Engineer: The surface to cover is mostly greasy helix, with charged side chains around its edges. How does a binder bury the one while accommodating the other? The target is an HTH marR-type domain-containing protein from Aeropyrum, and the binder is a 73-residue minibinder.

Target: MSFEERLERIERLLAEVLQRLRRIEEMAEAGEQEARMAAEMAMAFTLPIHEALSTARRVARAVSRLDKGLGDDGIAKAIVEALAVNGPLTLRGLEREVRRLRGTASRRVIRERLRALERLGIVEVERRGRRLVIKLATD

Starting binder: RRRGDNDRFIARIVIRLLEKNKKKVKKFIPGFLLFFLFFGGPGSLIVLFYQFFRIIILFRIIIRFLRQKLDNQ

A model of the two together, with the target as the first chain:
Amino acid sequence: MSFEERLERIERLLAEVLQRLRRIEEMAEAGEQEARMAAEMAMAFTLPIHEALSTARRVARAVSRLDKGLGDDGIAKAIVEALAVNGPLTLRGLEREVRRLRGTASRRVIRERLRALERLGIVEVERRGRRLVIKLATD
Amino acid sequence: RRRGDNDRFIARIVIRLLEKNKKKVKKFIPGFLLFFLFFGGPGSLIVLFYQFFRIIILFRIIIRFLRQKLDNQ
Repeated sequence: MSFEERLERIERLLAEVLQRLRRIEEMAEAGEQEARMAAEMAMAFTLPIHEALSTARRVARAVSRLDKGLGDDGIAKAIVEALAVNGPLTLRGLEREVRRLRGTASRRVIRERLRALERLGIVEVERRGRRLVIKLATD
Repeated sequence: RRRGDNDRFIARIVIRLLEKNKKKVKKFIPGFLLFFLFFGGPGSLIVLFYQFFRIIILFRIIIRFLRQKLDNQ
């Protein structure tokens, strides 16, 4: 069983646990406050783990497309990592995070890689007023 | 070789994401155990305890699996 297959299986098991916890919370009556609170605590613990594995699957797809389209590109991978860990970022925020991960990187090179990632469908650029917000593509 | 490097990249990202919530994880387990000791017994709480136990086991499996990928290649 591959690394990605094991992560996907664990993600699905966590999704099942979350669904059962939500059902317990919804079925709890007002007199069952202890069960509701325990379900909420269990979901608060489980949701971040599930989200991390869901993000990992999105990153695995991004890396696969990146390898086929750009080859082994460290700046492109740094862009993917920055978006995966931090969520949506402005262009300035993305540049800061890429430089934190890779040291020096010119703005021109980061923008070139970002456009290439957008063409490959790996990232999405959303206009929010006068600013651009960059995020990993959803499936 | 390339596949192993990508697996390490993905594992590092998962660990970074889990570390953002490390504080919550460390506080959750003692709090739930104390709750169960004081309020355990009803049938609905037993089902909750089973789900909680599964979550802890899955979390330990995930951490062990990720550490193996980062350490061994």

Analyst: Two binder helices lie against that surface. Every structure and binding effect here is a model's prediction, and none is an experimental finding.

Engineer: What does L48→A + F65→K do to binding?

Analyst: Negative, as predicted. On the binder's second helix, L48 meets target I24, A35 and A39, while F65 covers target F3, R6 and L7. The mutant has no reliable placement, but both swaps plausibly sacrifice nonpolar contact.

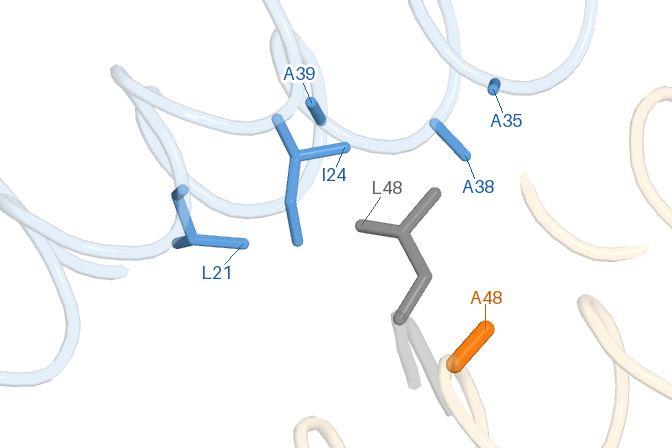
L48→A overlaid on the earlier pose near target I24, A35 and A39, with the old side chain gray, the new orange and target residues blue. Only one of the repeated predictions is pictured each time, with dashes for its possible hydrogen bonds; the text follows the consensus of the predictions, so the two can differ.

Engineer: I only have budget for improvements. Does F9→W + R16→P qualify?

Analyst: It doesn't; predicted binding falls sharply. In the first helix, F9 rests on target V59, V63, K77 and E81, and R16 pairs with E81. The new pose is uncertain. Tryptophan may crowd the site, while proline removes the charge and probably disrupts the helix.

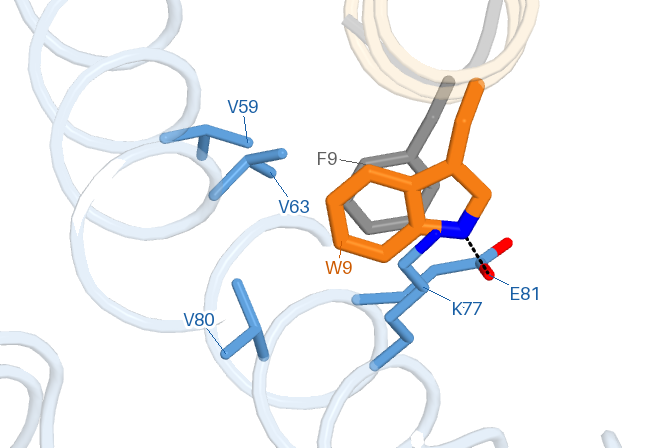
F9→W beside target V59, V63, K77 and E81.

Engineer: Statement: F32→E + L58→F would impair recognition. True?

Analyst: True, by prediction. F32 touches target A38 and M41, and L58 touches target L13 and L14. Without a dependable pose, I can only suspect that a charge and a bulkier ring suit those greasy spots poorly.

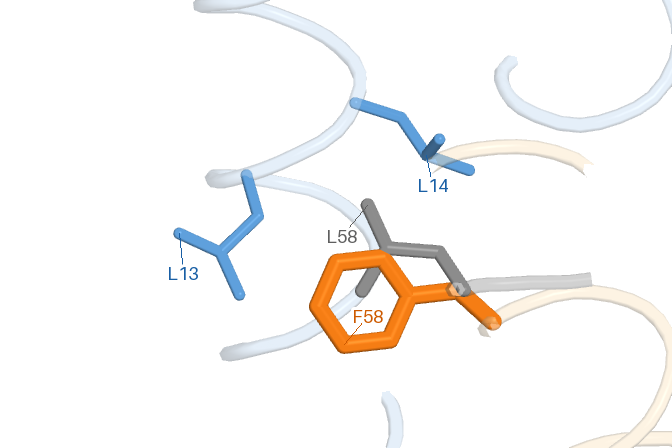
L58→F beside target L13 and L14.

Engineer: What's the effect of R12→M + F28→W?

Analyst: Negative in the model. Methionine cannot keep R12's salt bridge to target E81, and tryptophan enlarges a ring lying against target M41 and F45. Either could matter; the mutant's position is unresolved.

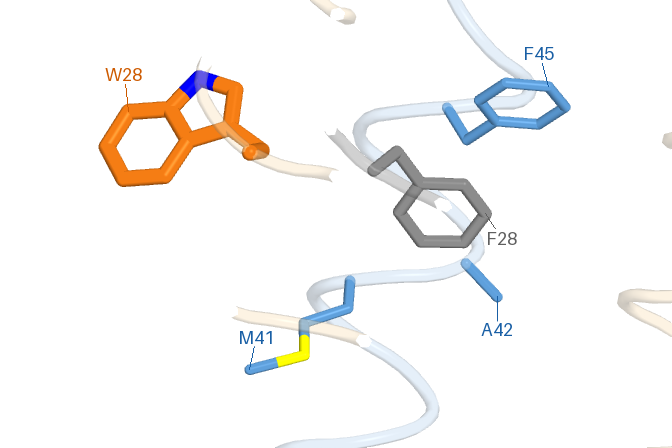
F28→W beside target M41, A42 and F45.

Engineer: Does V14→L + N21→Y earn a place in my budget?

Analyst: No; predicted binding is about flat. Leucine settles against target A52, L53 and A56, which valine only grazes. N21 touches target P48; tyrosine adds I49 and F45, including a backbone hydrogen bond. Losses elsewhere, such as binder F32 leaving target A38, may offset that. The starting design remains the incumbent.

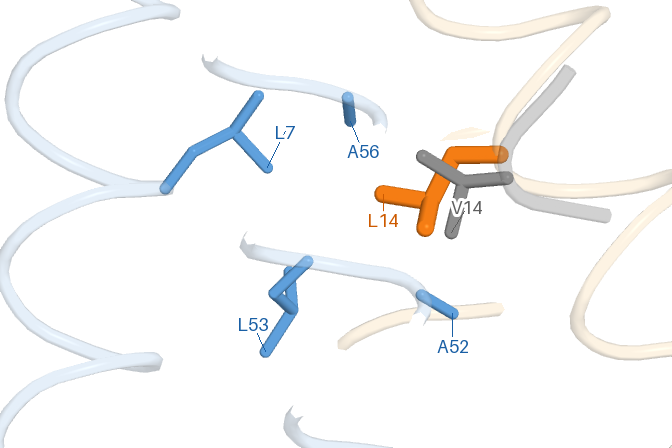
V14→L beside target A52, L53 and A56.

Engineer: Would R2→F + L48→A impair recognition?

Analyst: Yes, it is predicted to. R2 lies against target D67, an unlikely partner for phenylalanine, and alanine again shortens the leucine reaching target I24. No trustworthy pose emerges to separate those explanations.

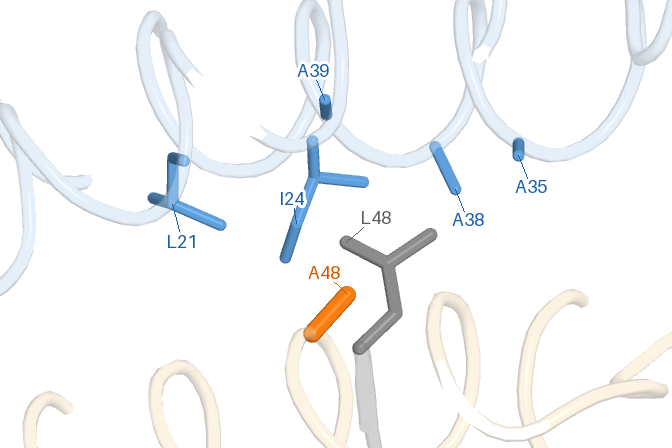
L48→A near target I24, A35 and A39.

Engineer: A verdict on R12→K + K20→E?

Analyst: Positive, computationally. K12 keeps the salt bridge to target E81. E20 gives up K20's hydrogen bond to the backbone of target V85 and finds no lasting partner. The contacts don't explain the gain, but both swaps enter the incumbent.

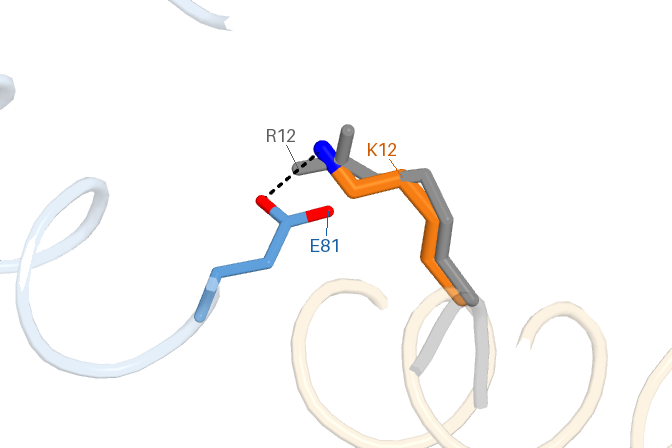
R12→K beside target E81.

Engineer: Is F32→Y + Q51→L worth funding?

Analyst: No; expected binding drops. Y32 keeps target M41 but loses A38. Position 51 leaves target R20 for A38 and A42, while binder L48 loses target A39. Leucine may be pulling the second helix into a poorer fit.

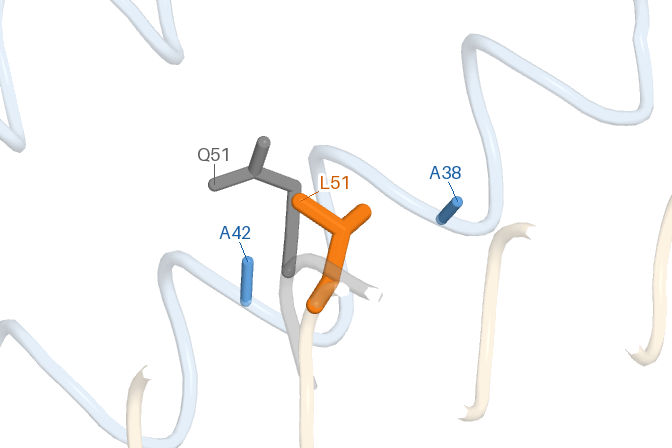
Q51→L near target A38 and A42, with the old binder overlaid on the new pose.

Engineer: I claim Q51→L + K69→I impairs recognition. True?

Analyst: True, and severely, the model says. Q51 lies along target R20, and K69 against target F3. The mutant cannot be placed with confidence; perhaps both spots prefer long, polar-tipped chains to branched, greasy ones.

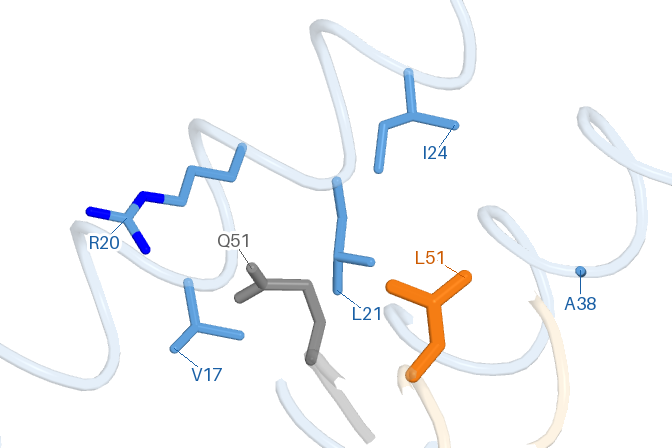
Q51→L near target R20, L21 and A38.

Engineer: What's the effect of F32→Y + K69→I?

Analyst: Strongly negative, as computed. A hydroxyl is added near target A38 and M41, and the chain meeting target F3 is shortened. The pose is unsettled, and neither swap appears alone, so blame stays shared.

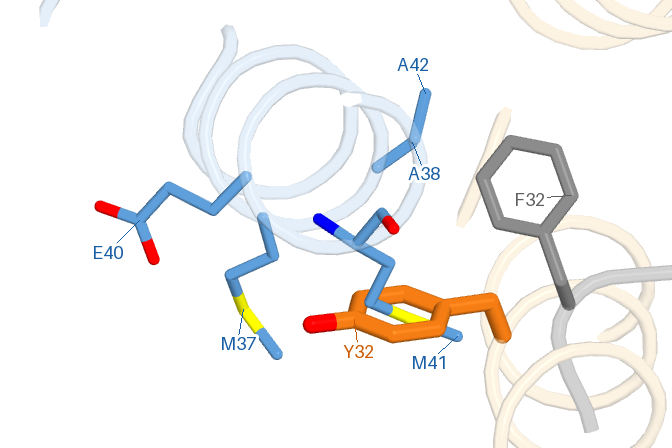
F32→Y overlaid on the earlier pose near target A38 and M41.

Engineer: Does F32→Y + I55→T qualify for funding?

Analyst: It doesn't; modelled binding drops steeply. Besides the same added hydroxyl, a smaller, polar threonine replaces an isoleucine nestled among target V17, F45 and T46. That probably weakens packing, though no credible pose confirms it.

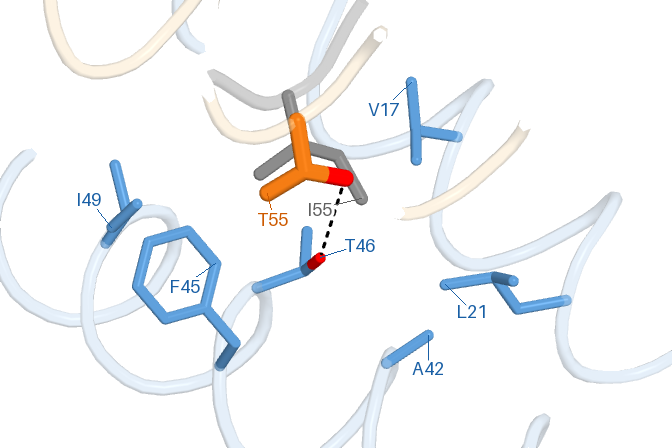
I55→T among target V17, F45 and T46.

Engineer: True or false: F9→Y + F32→V impairs recognition?

Analyst: True; the predicted loss is large. Tyrosine brings a polar group to the ring by target V59 and V63, and valine shortens the reach toward target M41. Both explanations are tentative, since the docking is unclear.

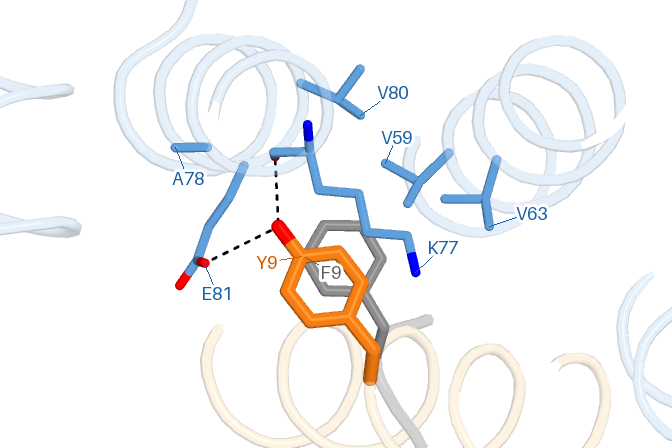
F9→Y beside target V59, V63, K77 and E81.

Engineer: Your verdict on N6→V + F32→G?

Analyst: Very negative, by prediction. N6 touches target V63 and, in the starting design, hydrogen-bonds to D67 and K77, which valine's side chain cannot do. Glycine removes the ring by target M41 and may loosen the helix. The resulting arrangement is uncertain.

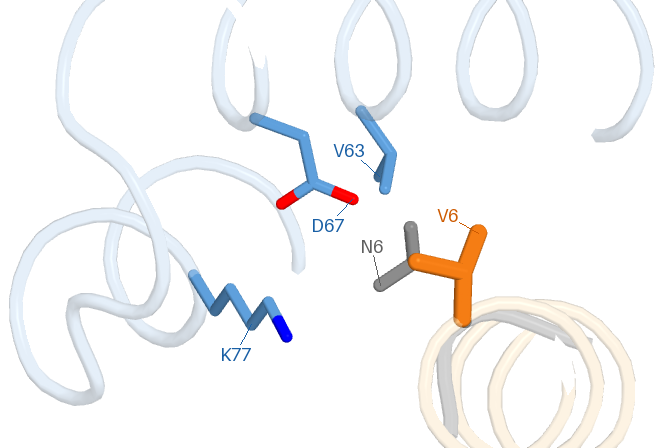
N6→V beside target V63, D67 and K77.

Engineer: Should my budget cover R16→K + N21→Q?

Analyst: No; computed binding goes down. K16 still pairs with target E81 and stays near the like-charged R100, but loses V85. Q21 meets target P48 more fully than asparagine does. Binder L45 and L48 lose target A35 and A39 respectively, which may contribute.

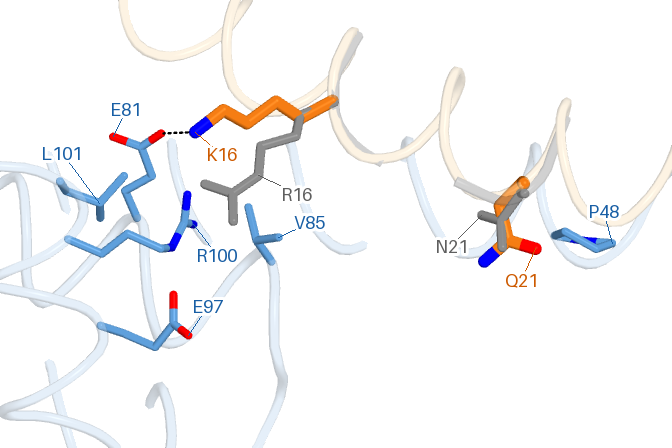
R16→K + N21→Q near target P48, E81, V85 and R100.

Engineer: Statement: I13→S + R16→H would impair recognition. True?

Analyst: True, and the predicted damage is heavy. I13 covers target V59 and E81, which serine is probably too small to do. Histidine, short and mostly neutral, is a doubtful substitute in R16's salt bridge. No firm pose shows which matters.

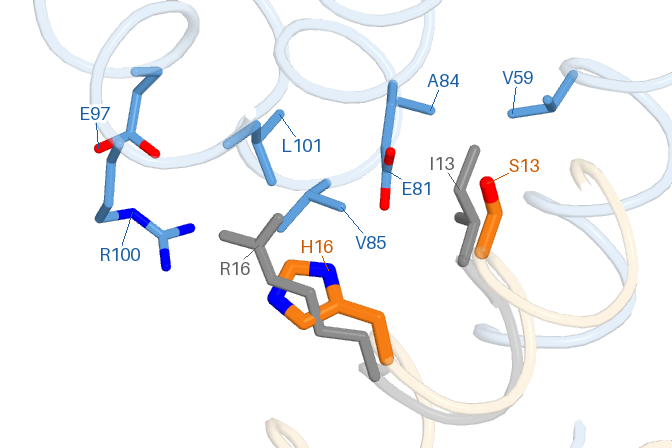
I13→S + R16→H near target V59, E81 and V85.

Engineer: What does R16→K + F65→L do to binding?

Analyst: The prediction is strongly positive. K16 keeps target E81 and V85 and is no longer close to R100. L65 retains target R6 but releases F3 and L7. Binder N21 gains target I49, and binder F28 gains target A42. Less repulsion may help, but R16→K also appears in a losing mutant, so the credit belongs to the pair. Both join the incumbent.

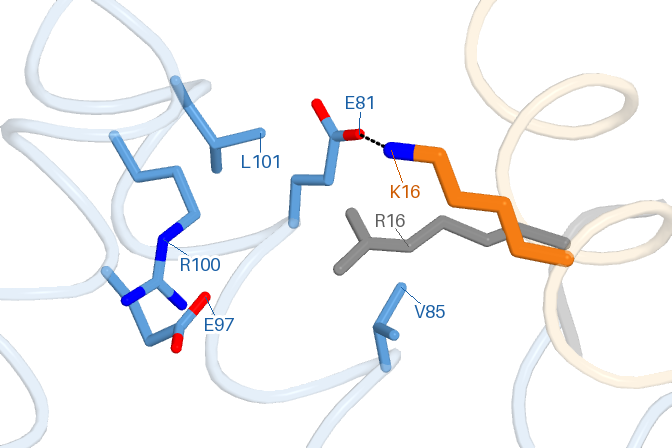
R16→K near target E81, V85 and R100.

Engineer: Does D5→R + P42→K qualify as an improvement?

Analyst: It qualifies; predicted binding rises. D5 has no stable partner, whereas R5 forms a salt bridge with D72 in a target loop, despite nearby target K77. Position 42, in the binder's loop, stays off the target either way. The bridge plausibly helps, though it isn't isolated. The incumbent takes both.

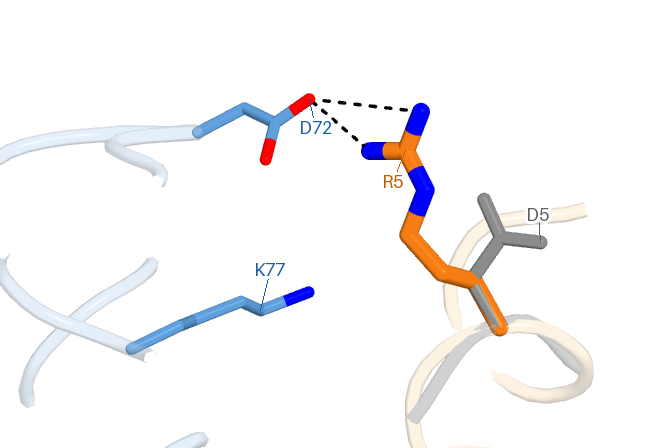
D5→R beside target D72 and K77.

Engineer: Would L45→A + L58→W impair recognition?

Analyst: Yes, in the model. Alanine loses L45's slight touch on target A35. L58 spans target I10, L13 and L14, but tryptophan loses L14, suggesting that extra bulk fits less well.

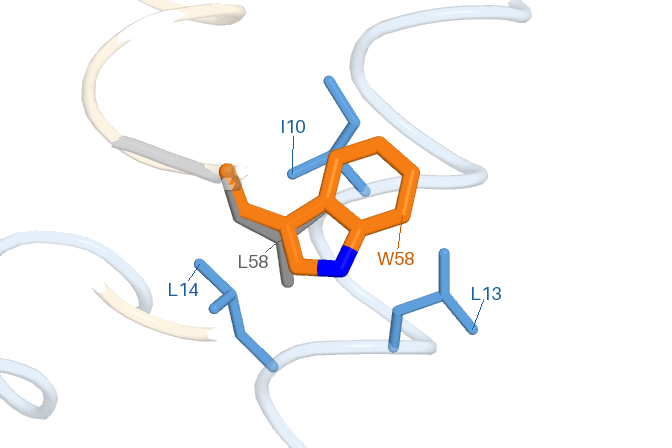
L58→W beside target I10, L13 and L14.

Engineer: Which design comes out best?

Analyst: The one carrying D5→R + R12→K + R16→K + K20→E + P42→K + F65→L. It is predicted to bind far better than the start, with a confidently modelled interface.

Final binder: RRRGRNDRFIAKIVIKLLEENKKKVKKFIPGFLLFFLFFGGKGSLIVLFYQFFRIIILFRIIIRLLRQKLDNQ

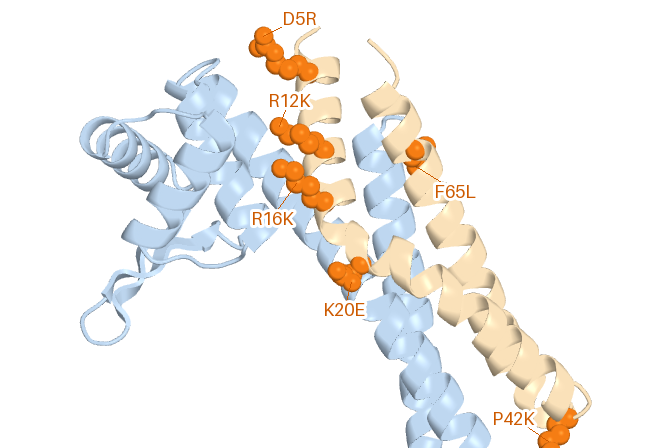
The final complex, with the target pale blue, the binder pale orange and side chains that differ from the start as orange spheres.

Engineer: So what does this target want?

Analyst: The predictions favor a nonpolar core with flexible, polar edges. On the binder's first helix, F9 and I13 cover target V59, L17 and L18 cover target A52, and F28 meets target M41 and F45. On the second, aliphatic L48, I55 and L58 engage the target's stretch from I10 to I24, and leucine serves at 65.

At the edges, they favor binder K12 and K16 facing target E81, R5 facing target D72, and N6 hydrogen-bonding to target D67, with Q51 and K69 left polar.

They disfavor mutants that enlarge the side chain at binder 9, 28 or 58, shrink it at 13, 48 or 55, or remove the positive charge near target E81. Every mutant replacing binder F32 also loses, although that residue has no clear contact in the final complex. Since all swaps come in pairs, each single-position preference remains an inference.